Mutational analysis of an antibody Fv designed against an archaeal RelE toxin

The target was RelE, the toxin of an archaeal addiction module. The binding site spanned helices and adjoining strands, mixing basic side chains with aromatic and aliphatic surface.

Target sequence: MTYKPGIGRKLKVVLRKVYKKDRKQWNGIKGKMDEIVENPHHYKPLSNKLKNRRRVQIGSYVLVFKIYEQEKVVKFIDYDHHDNIYKKG

Starting Fv: VH: QVQLVQSGAEVKKPGASVKVSCKAFGYTFTDSVIHWVRQAPGQGLEWVGWINPDDGDTRYAQKFQGRVTMTRDTSISTAYMELSRLRSDDTAVYYCARELENFPGALDSWGQGTMVTVSS VL: DIQMTQSPSSVSASVGDRVTIACQASQYIYLLLNWYQQRPGKAPQLLIYAASFLQSGVPSRFSGSGSGTDFTLTINSLQPEDFATYYCQQSFDDPLTFGGGTKLEIK

Backbone model:
Amino acid sequence: MTYKPGIGRKLKVVLRKVYKKDRKQWNGIKGKMDEIVENPHHYKPLSNKLKNRRRVQIGSYVLVFKIYEQEKVVKFIDYDHHDNIYKKG
Amino acid sequence: QVQLVQSGAEVKKPGASVKVSCKAFGYTFTDSVIHWVRQAPGQGLEWVGWINPDDGDTRYAQKFQGRVTMTRDTSISTAYMELSRLRSDDTAVYYCARELENFPGALDSWGQGTMVTVSS
Amino acid sequence: DIQMTQSPSSVSASVGDRVTIACQASQYIYLLLNWYQQRPGKAPQLLIYAASFLQSGVPSRFSGSGSGTDFTLTINSLQPEDFATYYCQQSFDDPLTFGGGTKLEIK
């Protein structure tokens, strides 16, 4: 693997809840995280200001990650309904 | 070059309290969560809790809730763990450990340990 | 709480041997599994994080694998300095929990 999959503390709590409540939703997230780690630069940055932040839509939800190129880390930092995600930033 | 240096061994009587210090060197103290883990003689490792030095937020294992307090002093890059109402089964080596950046719960640097002996 | 079960509890091996240590979580923990080495009288040292990634400075003869509930630490071509106790630890849910340890002894 070229990139290491980091998970932010806030997201860890969210993913645990998803796994417990909805296994299908969890499998979708896991599959997408695996795809992102394989080729994170495939996903366009949000803006010039947030160029290391990327968003990927999974149904009605959005998974947010950062790329730390020097460390070769993809850090997953947020997962929420798209209505909530786009208000945060 | 990262180093965590802990205070020296303590001998306490049942019912007393102990406060262990953990001074951080070689990194920005407020950037990483500090965990406390203990090991009774001849036994495995047991998580006590963590403190985020940036904002002072804490989380404790349920068995220590009400008896443990974790604090920090950012001006001297030092974390503290205080355990009260000590019992003989609190006899253990107490470690502080730094959380690996971007990997919460992975502990990449450990202090040398502080032996706390509780004897009646 | 998530229980971590290590096997075997001890193993006797010779320099040059290949050793495999198993760790099983009582619940799904994704890849959030770490391995530590502890020499007698010393603090634990991180070997592997996120199931398979070597910590800086760890020799390549160490490897980790697994996901979900079943994980393995493998040491290829054992060296004298590898005789120690090994712990797995999950970081998926609080409280963080450790396996009971595997003591690796020289034969």

All structures and binding outcomes were computed, not measured. Numbering is sequential along each chain rather than by an antibody scheme; binder residues carry VH or VL, and unprefixed residues belong to the target. Each mutant was built on the running best.

1. VH P104->L + VL F92->L replaced a CDR-H3 proline lying against I7, R9 and K12 and a CDR-L3 ring resting on R16. Binding was expected to decrease sharply relative to the starting Fv. No reliable pose emerged; the rigid proline may have shaped its loop, but neither mutation was tested alone.

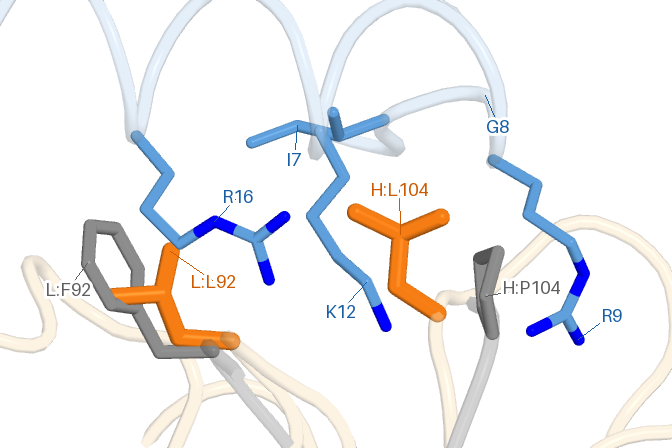
VH P104->L + VL F92->L overlaid on the earlier pose, with old side chains gray, new ones orange, and target I7, G8, R9, K12 and R16 blue. Here and below, any dashes link polar atoms that lie close in one sampled model; the text goes by what most predictions agree on, which may be fewer bonds.

2. VL L31->I + VL L32->N changed CDR-L1 leucines that grazed P5 and contacted I7, respectively. In short, better binding was predicted, and this became the running best. Neither new residue made steady contact, and some VH packing against P5, G6 and R9 disappeared, so the contacts did not explain the gain.

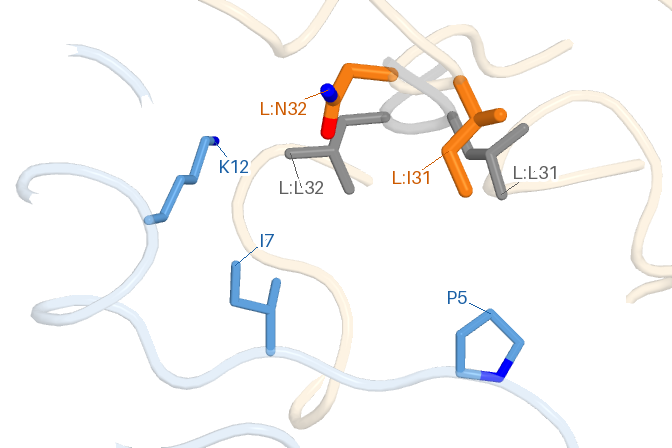
VL L31->I + VL L32->N with P5, I7 and K12.

3. VL Y30->F + VL S52->K altered a CDR-L1 tyrosine that touched W26 and K30 and hydrogen-bonded to D34, and a CDR-L2 serine without stable contacts. The predicted consequence was greatly weakened binding. The Fv could not be placed reliably; either the missing hydroxyl or added positive charge could have been responsible.

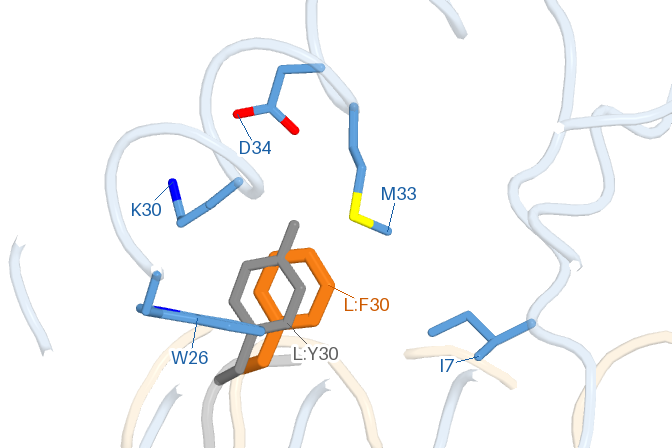
VL Y30->F with W26, K30, M33 and D34.

4. VL Y30->F alone removed the hydroxyl bonded to D34. The target was expected to find this mutant a far looser partner. Again no dependable pose resulted, suggesting that the hydrogen bond mattered in this background and that its loss could account for mutant 3.

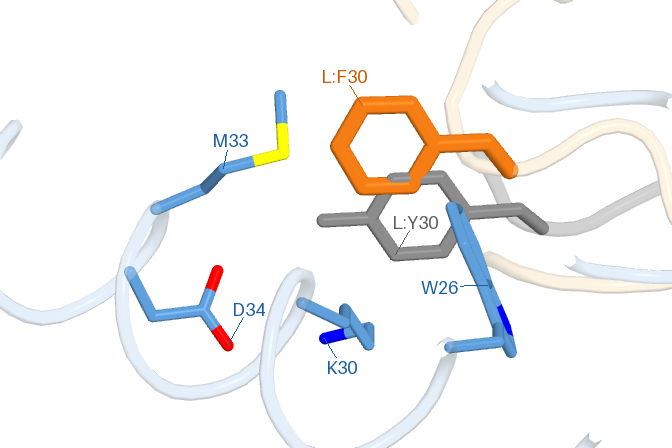
VL Y30->F beside W26, K30, M33 and D34.

5. VH V33->Y + VH N102->H + VL F53->Y changed a CDR-H1 valine touching R9, a CDR-H3 asparagine contacting I7, V73 and K75, and a CDR-L2 ring against K4 and P5. Binding was expected to increase, and all three were carried forward. VH Y33 added a hydrogen bond to R9, VH H102 additionally reached Y68 and bonded to E71, and VL Y53 retained the earlier packing. The larger polar rings in VH plausibly helped, although their contributions were not separated.

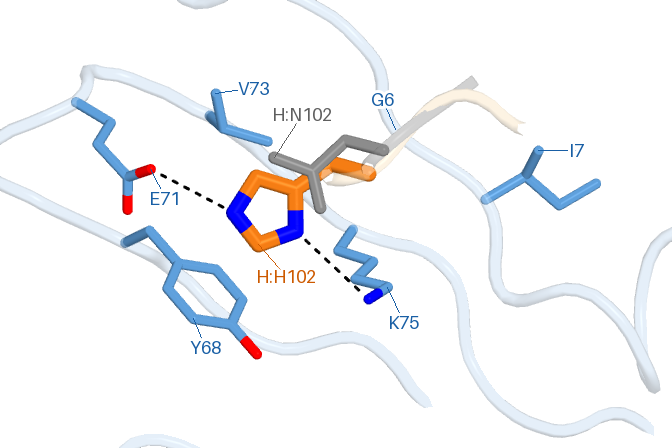
VH N102->H with I7, Y68, E71, V73 and K75.

6. VH H102->N + VL D93->S reverted the histidine bonded to I7, E71 and K75 and removed a CDR-L3 salt bridge to R16. The prediction, briefly, was much worse binding. No trustworthy pose remained, perhaps because strand and helix contacts were weakened together.

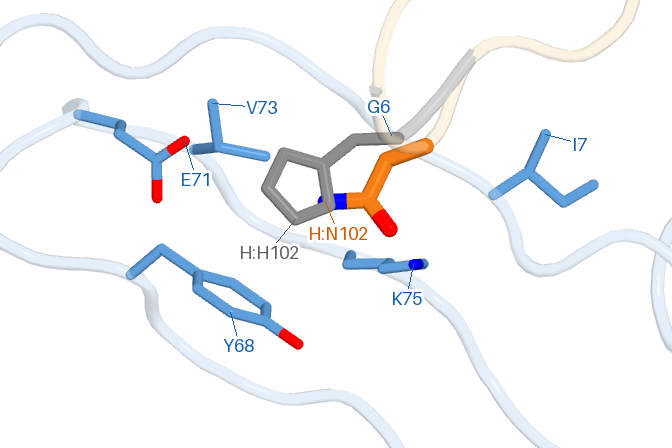
VH H102->N overlaid on the earlier pose, with I7, Y68, E71, V73 and K75.

7. VL Y28->I + VL Y30->S replaced two CDR-L1 tyrosines that together covered Y19, W26, K30 and M33 and hydrogen-bonded to W26 and D34. The computed consequence was severely weakened binding. The pose was uncertain; the smaller side chains probably covered this broad helical surface poorly.

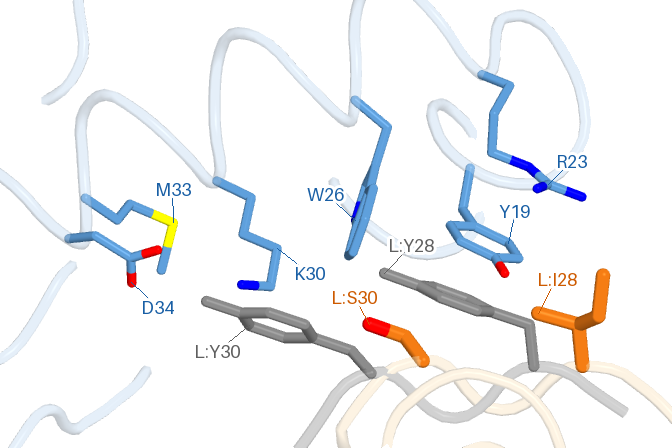
VL Y28->I + VL Y30->S with Y19, W26, K30, M33 and D34.

8. VH H102->I + VL Y53->R + VL S91->Y changed the histidine against Y68, V73 and K75, the ring on K4 and P5, and a CDR-L3 serine whose backbone bonded to K12. The Fv was predicted to become a much looser partner. It adopted a different pose, with VH I102 disengaged, VL R53 bonded to the P5 backbone and VL Y91 just brushing K30. Extra bulk near K12, positive charge near K4 or loss of the histidine could each have displaced it.

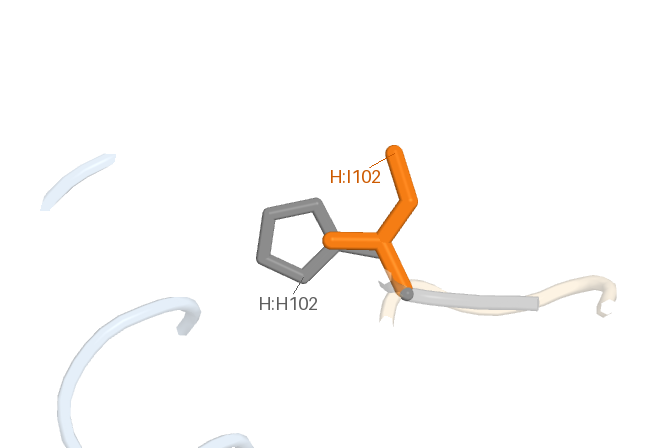
VH H102->I, with the earlier binder overlaid on the mutant's pose and no target residue near enough to draw.

9. VL Y28->D + VL F92->Q replaced one ring against Y19 and W26 and another against R16. Binding was expected to fall far below that of the running best. No pose could be assigned with confidence; small or flexible polar groups presumably substituted poorly for aromatic packing.

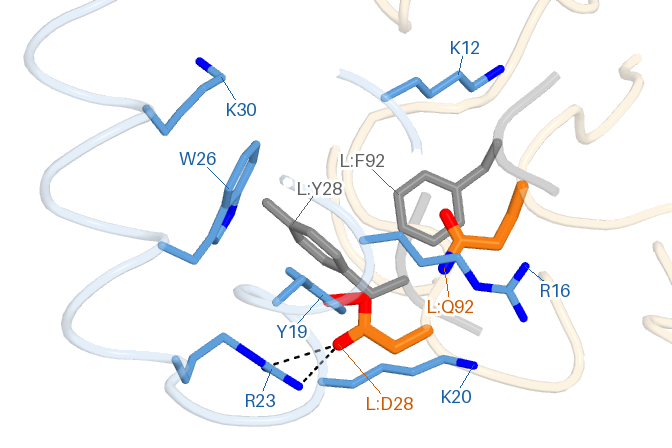
VL Y28->D + VL F92->Q with K12, R16, Y19 and W26.

10. VL S91->D changed the serine that held K12 through a backbone hydrogen bond. Put simply, modelled binding improved, and the mutation was kept. The aspartate preserved that bond and added a salt bridge to K12, the likely source of the gain. Elsewhere, VH F103 gained packing with P5, G6 and V73, while VH H102 lost hydrogen bonds.

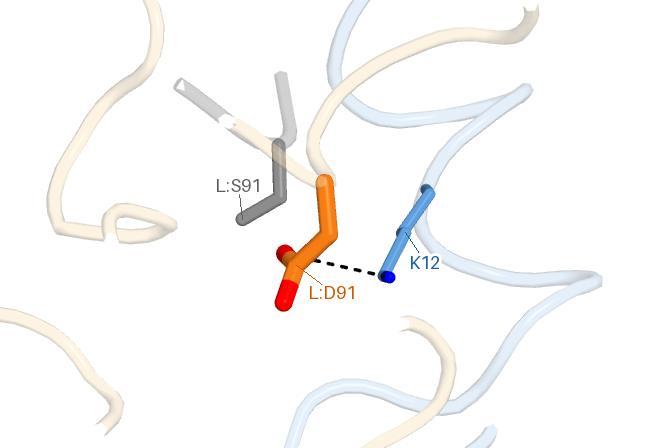
VL S91->D with K12.

11. VL Y49->F + VL D94->E altered a framework tyrosine against K4 and a CDR-L3 aspartate lacking steady contact. The predicted consequence was strengthened binding, and both entered the running best. VL F49 still touched K4 and VL E94 remained unengaged, leaving the improvement unexplained.

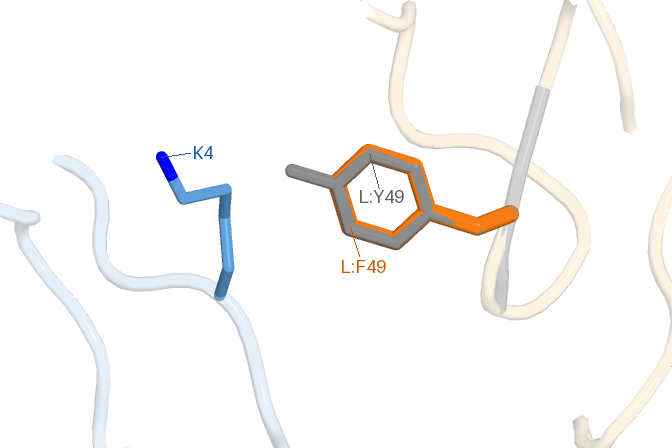
VL Y49->F with K4.

12. VH Y33->E + VL Y28->Q + VL Y30->V replaced three tyrosines: the first on R9, the second on Y19 and W26, and the third on I7, W26, K30 and M33. The target was expected to find this a looser partner. VH E33 formed a salt bridge to R9, but VL Q28 lost the W26 hydrogen bond and VL V30 reached only K30. The CDR-L1 losses apparently outweighed the new charge pair.

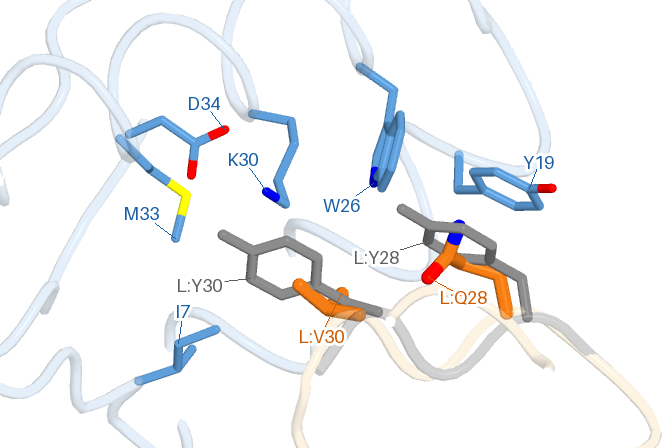
VL Y28->Q + VL Y30->V with I7, Y19, W26, K30 and M33.

13. VH D54->E + VL D91->S lengthened a CDR-H2 aspartate without stable contacts and reverted the one paired with K12. Binding was expected to decrease relative to the running best. VL S91 kept the backbone bond but not the salt bridge, and VH F103 lost packing, consistent with mutant 10 in reverse.

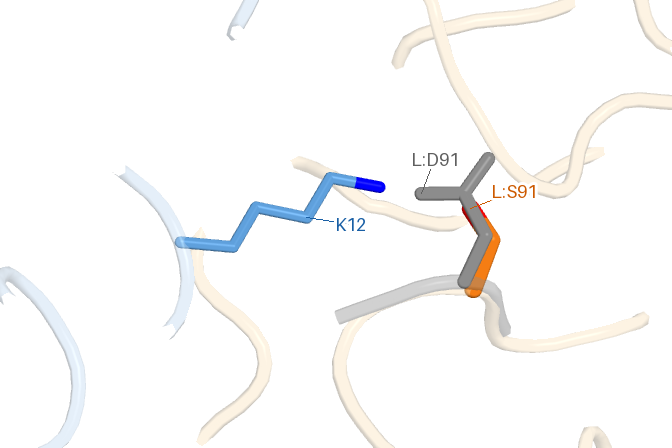
VL D91->S with K12.

14. VL Y30->F changed the tyrosine that now lay against I7, W26, K30 and M33. In brief, essentially no change was predicted, and the running best stood. Phenylalanine preserved those contacts. Unlike in mutant 4, the tyrosine had no D34 hydrogen bond to lose, which may explain the difference.

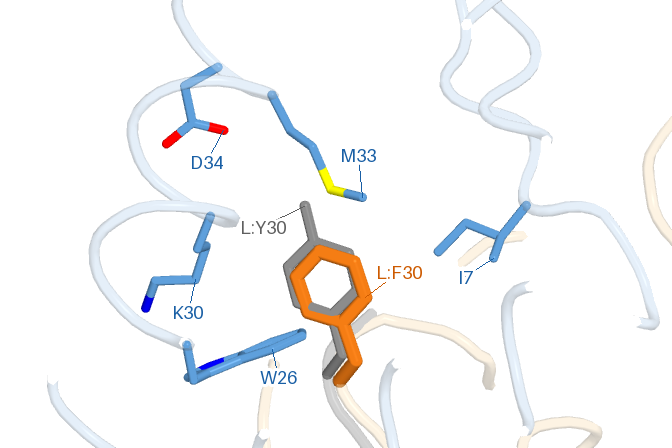
VL Y30->F with I7, W26, K30, M33 and D34.

15. VH H102->N + VH F103->L replaced the histidine on Y68, V73 and K75, by now bonded to E71 again, and its neighbor on K4, P5, G6 and V73. The modelled consequence was greatly weakened binding. VH N102 touched only Y68 and VH L103 only V73, suggesting that the smaller pair could not span the strands.

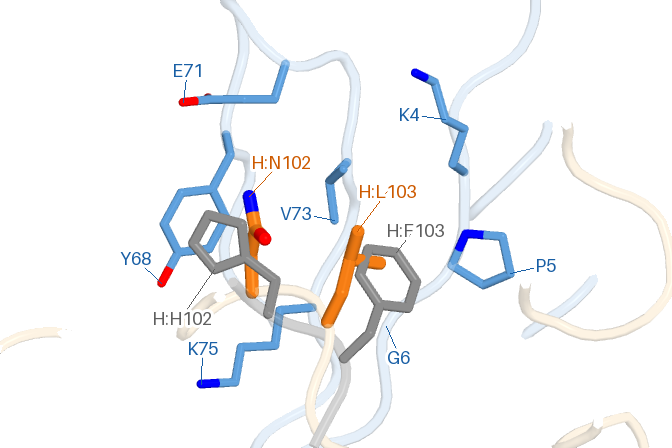
VH H102->N + VH F103->L with K4, P5, G6, Y68, E71, V73 and K75.

16. VL Y30->I + VL F92->W exchanged the ring on I7, W26, K30 and M33 and the ring on R16. The target was expected to find this an about equally tight partner, and it was not adopted. VL I30 kept only W26 and K30, whereas VL W92 extended to K12 and L15, so loss and gain may have cancelled.

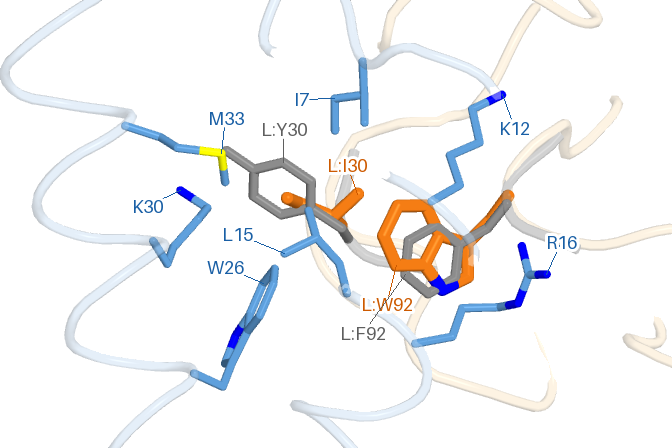
VL Y30->I + VL F92->W with K12, L15, R16, W26 and K30.

17. VL Y53->T + VL D93->Q changed the ring against K4 and P5 and the aspartate paired with R16. Binding was expected to drop steeply relative to the running best. VL T53 no longer reached P5, and VL Q93 touched R16 without a salt bridge. Either loss could have contributed; mutant 6 had also removed this charge.

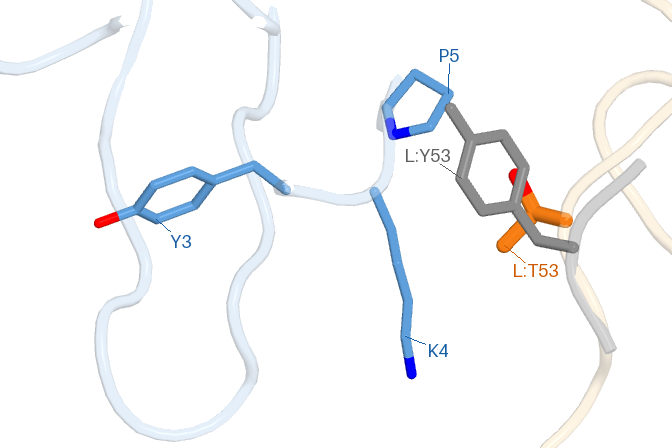
VL Y53->T with Y3, K4 and P5.

The overall best was mutant 11, predicted to bind far better than the starting Fv, with a confidently modelled interface. It carried VH V33->Y + VH N102->H + VL L31->I + VL L32->N + VL Y49->F + VL F53->Y + VL S91->D + VL D94->E.

Final Fv: VH: QVQLVQSGAEVKKPGASVKVSCKAFGYTFTDSYIHWVRQAPGQGLEWVGWINPDDGDTRYAQKFQGRVTMTRDTSISTAYMELSRLRSDDTAVYYCARELEHFPGALDSWGQGTMVTVSS VL: DIQMTQSPSSVSASVGDRVTIACQASQYIYINLNWYQQRPGKAPQLLIFAASYLQSGVPSRFSGSGSGTDFTLTINSLQPEDFATYYCQQDFDEPLTFGGGTKLEIK

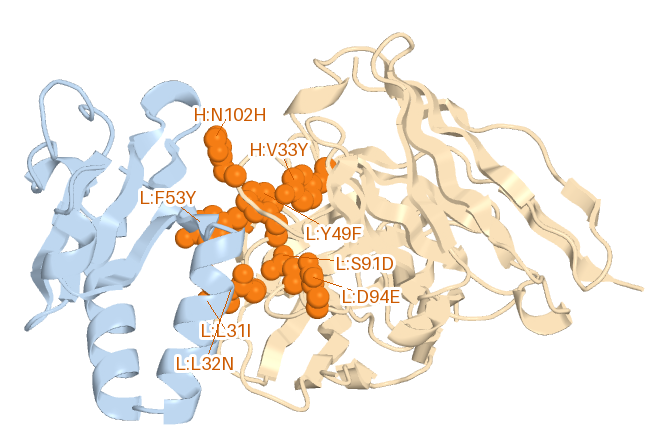
The final complex, with the target pale blue, the binder pale orange and side chains differing from the start as orange spheres.

The predictions favored acidic side chains facing the target's basic helix: VH E99 at R9, VL D91 at K12 and VL D93 at R16, although only VL D91 was tested alone. They also favored rings over the remaining surface: VH H102 and VH F103 across the strands, VL F49 and VL Y53 at K4, VH Y33 at R9, VL Y28 and VL Y30 around W26, and phenylalanine or possibly tryptophan at VL 92. Tolerance at VL 30 depended on context: phenylalanine was costly while the tyrosine bonded to D34 but neutral later, and isoleucine was tolerated alongside VL W92. Judging from combined mutations, the predictions argued against neutralizing VL D91 or VL D93, trading several interface rings for smaller side chains, adding positive charge to CDR-L2, or replacing VH P104.